Nanobody variants against a plasmid stabilization system protein

The nanobody covered a largely helical surface on its target, a plasmid stabilization system protein from the Bacteroidota/Chlorobiota group. Acidic side chains ran along one helix, beside a patch of aromatic and aliphatic residues.

Target sequence: MNFSIVWSEFAESQLDEIYDYYCGEVGKEFAAKFVKGIINEPNKLLTTPFIGQEEELLKGRKIQYRYLVYKNYKLIYSVDLDNGLIRIADVFDTRQNPPKIRRNK

Starting binder sequence: EVQLVESGGGLVQPGGSLRLSCAASGFTFSSYGMSWVRQAPGKGLEWIGRIRSNGDAEYNPSLQSLVTISRDNSKNTLYLQMNSLRAEDTATYYCARRKFLSPGKDYWGQGTTVTVSS

Residues were numbered sequentially along each chain, without an antibody numbering scheme. None of these binders was made or assayed, so every structure and binding effect is a prediction. Each trial applied its swaps to the running best, initially the starting binder.

1. The swap was arginine 98 to tyrosine in the binder's CDR3, where the arginine had formed salt bridges with target Asp16 and Asp20 and rested against Tyr19. Predicted binding deteriorated sharply versus the running best, and the swap was dropped. The variant could not be placed reliably on the target. A neutral ring probably could not replace a positive charge between the aspartates.

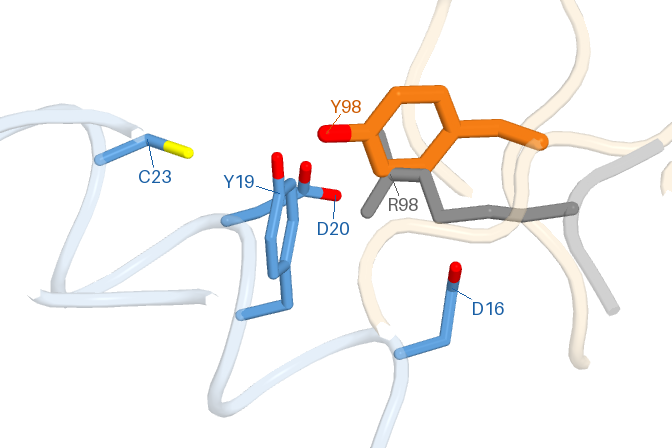
Arginine 98 to tyrosine, overlaid on the earlier pose, with the old side chain gray, the new one orange and target Asp16, Tyr19 and Asp20 blue. Dashes in these pictures mark polar contacts in a single prediction; a bond that most other predictions lack is treated as absent in the text.

2. This trial changed tyrosine 32 to phenylalanine in CDR1. The tyrosine had lain against target Glu9, Glu12 and Ser13, hydrogen bonding to Glu12 and the Glu9 backbone. Computed affinity improved, and the variant became the running best. Phe32 lost those hydrogen bonds but kept the packing and also reached target Asp16. The hydroxyl may not have repaid the cost of shedding its water.

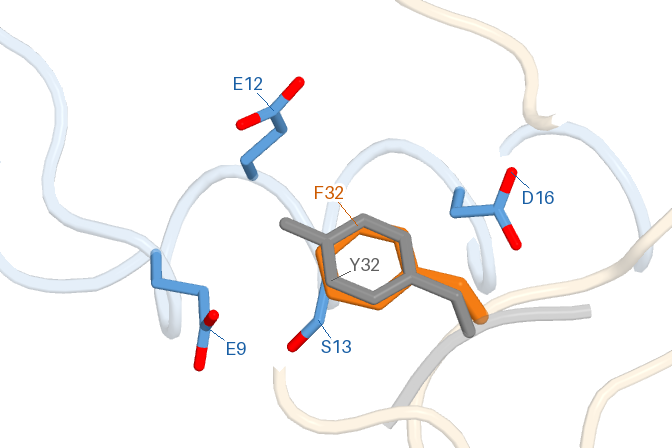
Tyrosine 32 to phenylalanine, beside target Glu9, Glu12, Ser13 and Asp16.

3. Phenylalanine 32 to arginine replaced the ring lying across target Glu9, Glu12, Ser13 and Asp16. Owing to this swap, the modelled complex weakened greatly, and Phe32 stayed. Arg32 formed salt bridges with target Glu12 and Asp16 and touched Ser13, so the contacts alone did not explain the loss. Perhaps a flat ring fitted this part of the helix better than a flexible, strongly hydrated side chain.

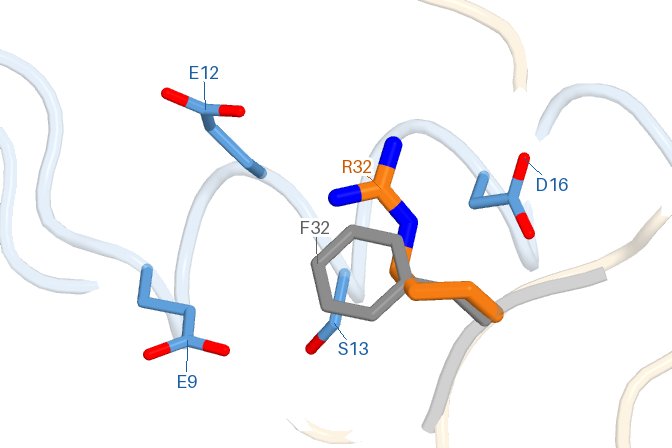
Phenylalanine 32 to arginine, beside target Glu9, Glu12, Ser13 and Asp16.

4. Glycine 26 to alanine in CDR1 came with phenylalanine 100 to methionine in CDR3. The glycine had only grazed target Glu9, while the phenylalanine had contacted target Leu15, Asp16, Tyr19 and Val35. Predicted binding improved over the running best, and both swaps were carried forward. Ala26 made no lasting contact. Met100 kept the ring's partners and added a hydrogen bond from its backbone to target Glu12. Its flexibility may have let the loop settle, though neither swap was tried alone.

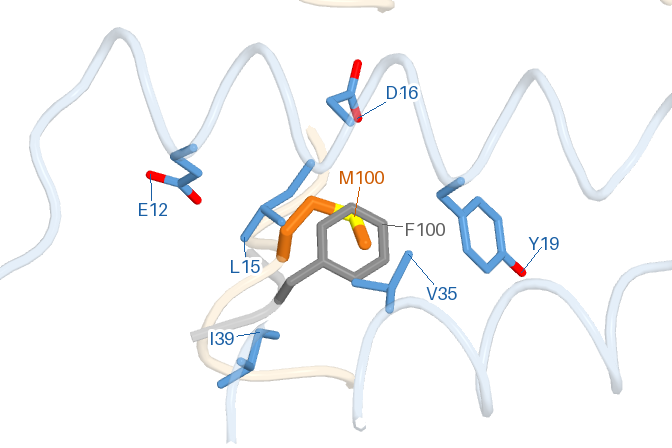
Phenylalanine 100 to methionine, among target Glu12, Leu15, Asp16, Tyr19 and Val35.

5. The binder's swaps were serine 31 to proline and arginine 97 to tyrosine. The serine had brushed target Ser13 and Glu17, and the arginine had formed a salt bridge with target Glu12. Expected affinity fell steeply, and neither swap was kept. No dependable binding pose emerged. The lost charge pair, a proline constraining the CDR1 backbone, or both could have been responsible.

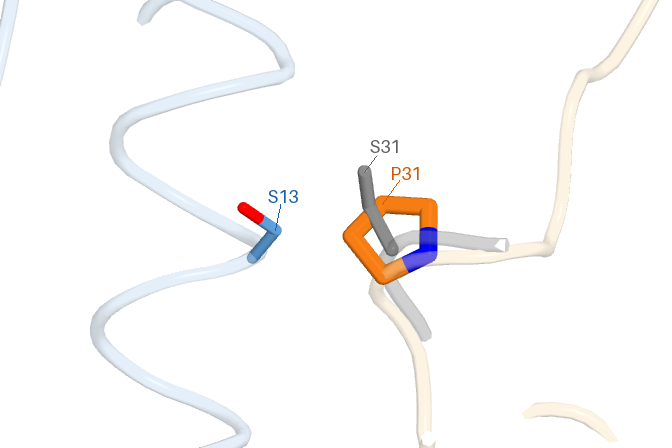
Serine 31 to proline, overlaid on the earlier pose near target Ser13.

6. Phenylalanine 32 to glutamine was paired with arginine 98 to alanine. The ring had covered target Glu9, Glu12, Ser13 and Asp16, and the arginine had engaged target Asp16, Tyr19 and Asp20. With these swaps the complex was predicted to weaken severely, so the running best stood. The binder's placement was uncertain. Losing Arg98 had been enough to do harm in trial 1, leaving the glutamine's share unknown.

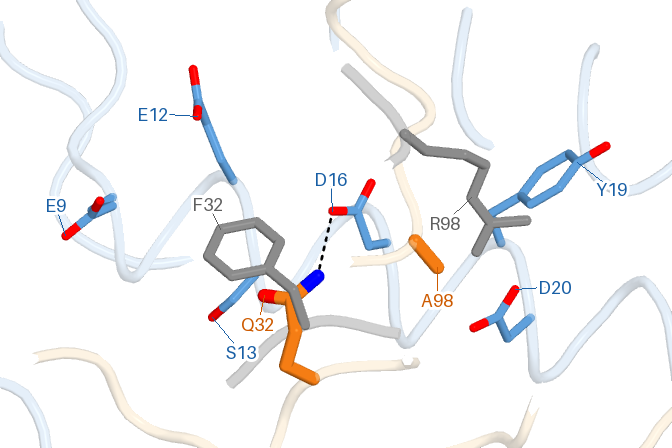
Phenylalanine 32 to glutamine and arginine 98 to alanine, with target Glu9, Glu12, Asp16 and Asp20.

7. In CDR3, methionine 100 to phenylalanine accompanied leucine 101 to tyrosine. The methionine had contacted target Glu12, Leu15, Asp16, Tyr19 and Val35, and the leucine target Trp7, Glu12 and Ile39. Computed binding deteriorated versus the running best, and the pair was dropped. Phe100 kept the packing but lost the backbone hydrogen bond to target Glu12, while Tyr101 hydrogen bonded to Glu12 and no longer reached Ile39. Binder Glu58 gained a salt bridge with target Lys28, but binder Arg98 lost its bridge to Asp16. The adjacent rings may have crowded the loop.

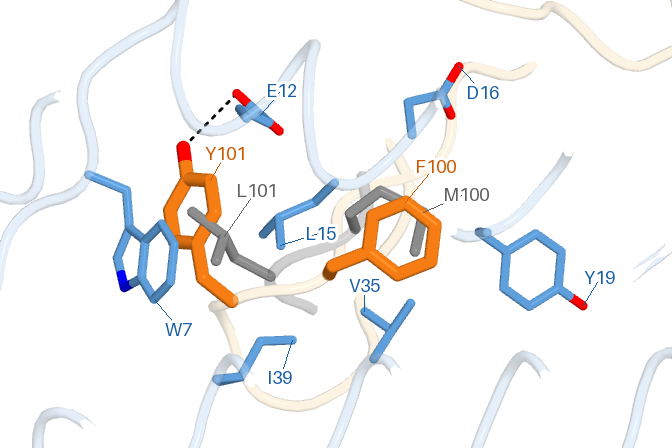
Methionine 100 to phenylalanine and leucine 101 to tyrosine, with target Trp7, Glu12, Leu15, Tyr19 and Ile39.

8. This trial combined arginine 98 to isoleucine with methionine 100 to isoleucine. The arginine had bridged target Asp16 and Asp20, and the methionine's neighbours had included target Leu15, Tyr19 and Val35. Predicted affinity worsened greatly, leaving the running best unchanged. The variant had no trustworthy pose. The missing arginine was the likelier cause, given trial 1.

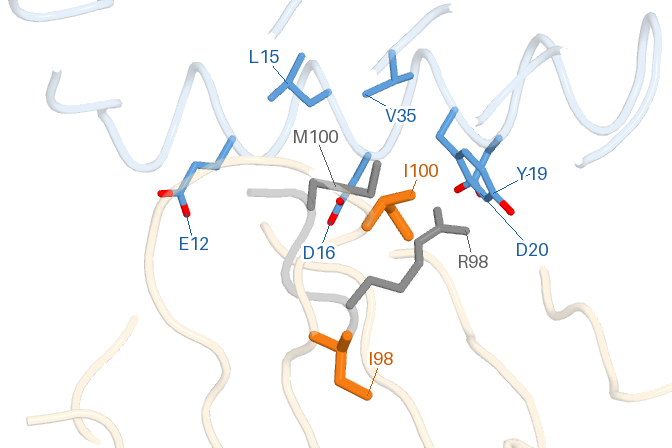
Arginine 98 and methionine 100 each to isoleucine, with target Leu15, Asp16, Tyr19, Asp20 and Val35.

9. Serine 31 to arginine was combined with methionine 100 to isoleucine. The serine had lightly touched target Ser13 and Glu17, while the methionine had met target Glu12, Leu15, Asp16, Tyr19 and Val35. Owing to the pair, the modelled complex strengthened, giving a new running best. Arg31 lay against target Phe10, Ile100 kept only Leu15, Tyr19 and Val35, and binder Ser53 gained a hydrogen bond to target Glu17. Added packing may have helped, though the credit could not be divided. Isoleucine appeared acceptable here, further implicating the loss of Arg98 in trial 8.

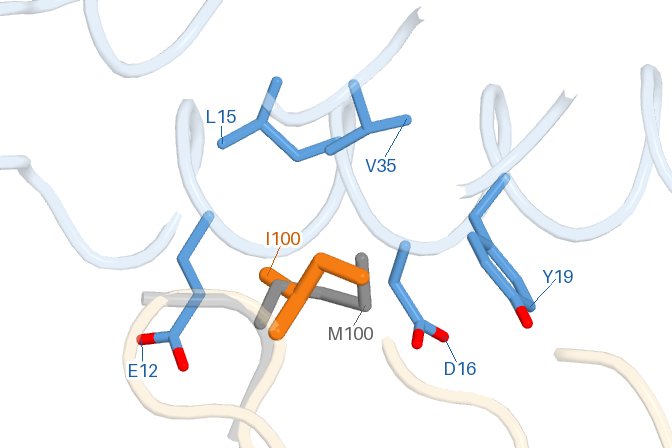
Methionine 100 to isoleucine, among target Glu12, Leu15, Asp16, Tyr19 and Val35.

10. The swaps were threonine 28 to histidine in CDR1 and serine 53 to histidine in CDR2. The old residues had hydrogen bonded to target Glu9 and Glu17, respectively. Predicted binding held about steady versus the running best, which was retained. His28 preserved the bonds to Glu9 and added packing, His53 leaned on Glu17 without a hydrogen bond, and binder Phe32 regained contact with target Asp16. Small gains and losses may have cancelled.

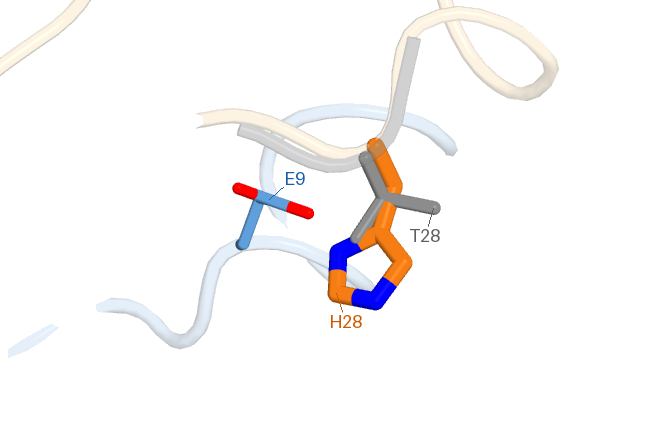
Threonine 28 to histidine, beside target Glu9.

11. Arginine 52 to isoleucine in CDR2 came with isoleucine 100 to aspartate. The arginine had rested on target Asp20 and hydrogen bonded to its backbone, and Ile100 had sat against target Leu15, Tyr19 and Val35. Computed affinity dropped sharply, and both swaps were discarded. Ile52 still touched Asp20, but Asp100 found no stable partner and the binder shifted. Binder Leu101 left target Trp7 and Glu12, and binder Ser53 lost its bond to Glu17. A carboxylate probably suited a nonpolar patch on an acidic face poorly, although the other swap may have contributed.

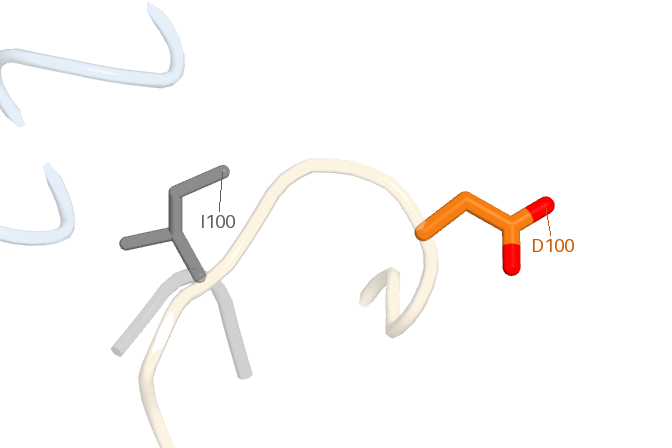
Isoleucine 100 to aspartate, with the old binder overlaid on the new pose and no target residue near enough to draw.

12. This trial joined glycine 33 to serine with arginine 98 to alanine. The glycine backbone had hydrogen bonded to target Asp16, and the arginine had paired with Asp16 and Asp20. The complex was expected to weaken greatly as a result, and the running best stood. Ser33 kept the backbone bond and added hydrogen bonds to both aspartates, but Ala98 made no persistent contact and binder Ser53 lost its bond to target Glu17. A neutral hydroxyl apparently could not make up for the arginine.

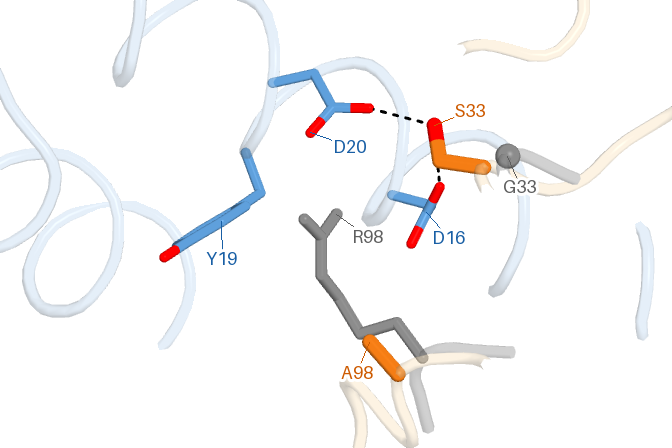
Glycine 33 to serine and arginine 98 to alanine, with target Asp16, Tyr19 and Asp20.

13. Serine 53 to isoleucine was tried with arginine 98 to alanine. The serine had hydrogen bonded to target Glu17, and the arginine had held target Asp16, Tyr19 and Asp20. Modelled binding deteriorated heavily versus the running best, and neither swap was kept. The binder's position could not be settled. The result matched the earlier Arg98 replacements and so said little about Ile53.

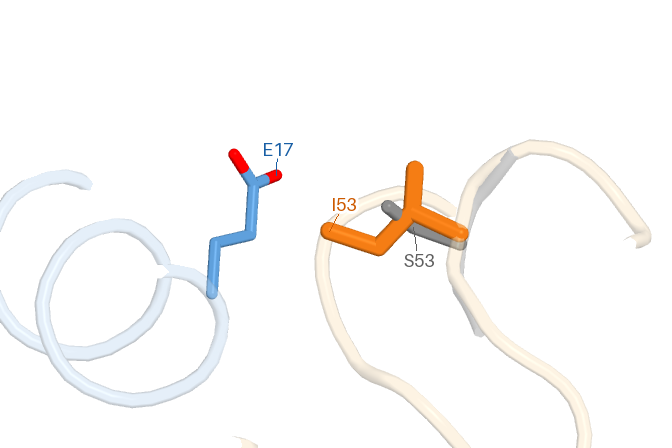
Serine 53 to isoleucine, overlaid on the earlier pose near target Glu17.

14. The binder's swaps were arginine 50 to tyrosine and arginine 97 to histidine. Arg50 had formed salt bridges with target Asp16 and Asp20, and Arg97 with target Glu12. Predicted affinity was far worse, and both arginines stayed. No reliable arrangement of the complex emerged. Removing positive charge opposite the acidic helix was the likely cause, though the separate effects were unresolved.

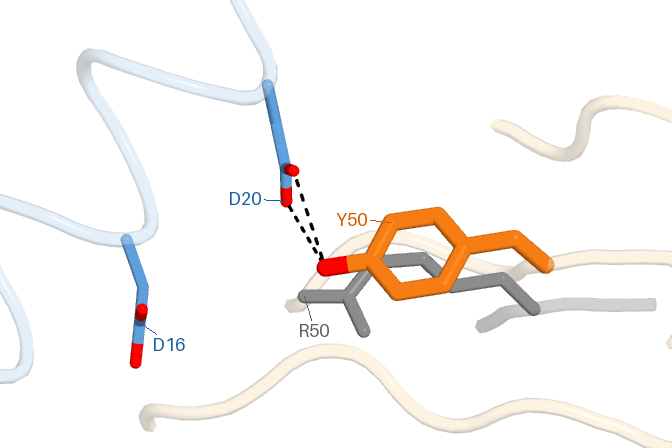
Arginine 50 to tyrosine, with target Asp16 and Asp20.

15. Phenylalanine 27 to tyrosine altered a CDR1 residue that had scarcely reached target Glu9. The modelled complex stayed about as strong as before, and the swap was not carried forward. Tyr27 was just as peripheral, while binder Phe32 picked up contact with target Asp16. The added hydroxyl probably had little to interact with.

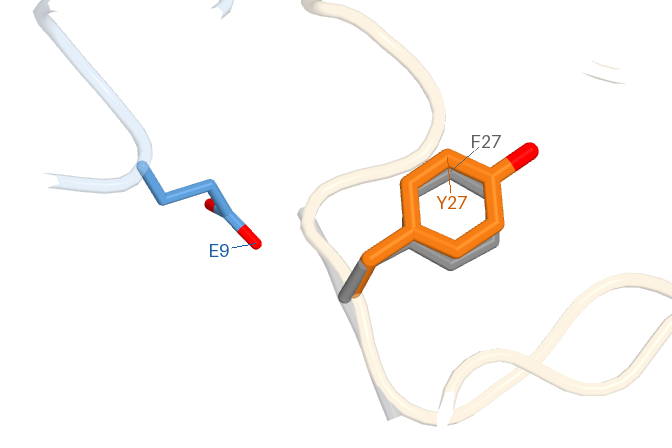
Phenylalanine 27 to tyrosine, near target Glu9.

16. Arginine 31 to tyrosine replaced the side chain lying against target Phe10. Computed binding held roughly level with the running best, so Arg31 remained. Tyr31 kept that contact and spread onto target Glu9 and Ser13. This position seemed to accept a large side chain with or without a charge.

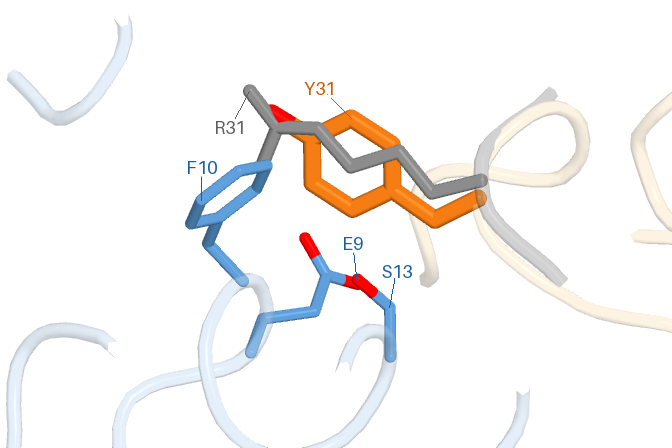
Arginine 31 to tyrosine, beside target Glu9, Phe10 and Ser13.

17. Phenylalanine 32 to tryptophan was paired with arginine 98 to leucine. The ring had covered target Glu9, Glu12 and Ser13, and the arginine had engaged target Asp16, Tyr19 and Asp20. Expected affinity worsened greatly, and the pair was dropped. Trp32 kept the same neighbours, but Leu98 had no lasting contact and the binder moved. Binder Thr28 and Gly33 lost their hydrogen bonds to the target. Binder Arg52 and Arg97 gained salt bridges with target Asp20 and Glu9, respectively, and binder Ile100 reached Asp16. The absent Arg98 probably dominated, obscuring the effect of tryptophan.

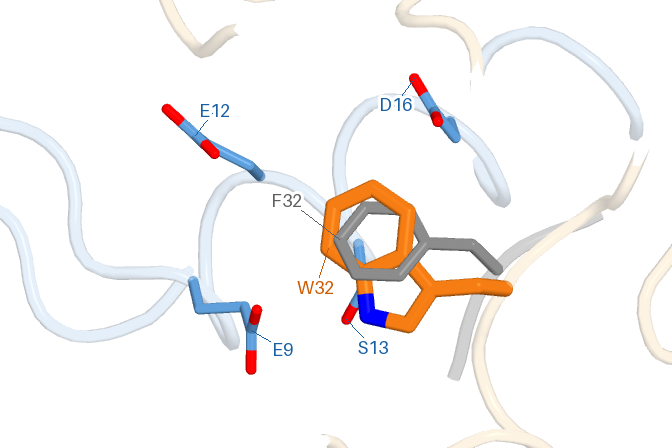
Phenylalanine 32 to tryptophan, beside target Glu9, Glu12, Ser13 and Asp16.

The best variant overall came from trial 9 and was predicted to bind far better than the starting binder. Its net swaps were glycine 26 to alanine, serine 31 to arginine, tyrosine 32 to phenylalanine and phenylalanine 100 to isoleucine.

Final binder sequence: EVQLVESGGGLVQPGGSLRLSCAASAFTFSRFGMSWVRQAPGKGLEWIGRIRSNGDAEYNPSLQSLVTISRDNSKNTLYLQMNSLRAEDTATYYCARRKILSPGKDYWGQGTTVTVSS

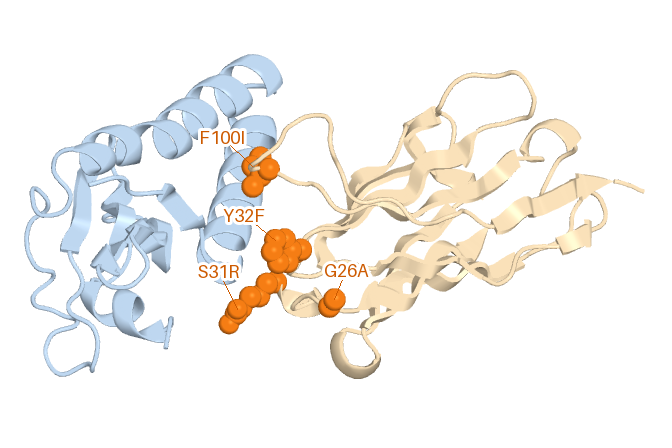
The whole final complex, with the target pale blue, the binder pale orange and the side chains that differ from the start as orange spheres.

The predictions favored positive charge at particular places opposite the acidic helix. Binder Arg98, spanning target Asp16 and Asp20, had the strongest support, since every variant lacking it fared far worse. Binder Arg50 met the same aspartates and Arg97 met target Glu12, though neither was replaced alone.

Elsewhere the predictions favored nonpolar packing. Binder position 32 did better with phenylalanine than with tyrosine or arginine. The leading variants placed methionine or isoleucine at binder position 100 against target Leu15, Tyr19 and Val35, and leucine at 101 against target Trp7 and Ile39. Binder Thr28, Gly33, Arg52 and Ser53 supplied hydrogen bonds, and positions 27, 28, 31 and 53 allowed some variation.

The changes to avoid, by these predictions, were removing the salt-bridging arginines, putting arginine at binder position 32 and, less certainly, placing an acid at 100 or aromatic rings at both 100 and 101.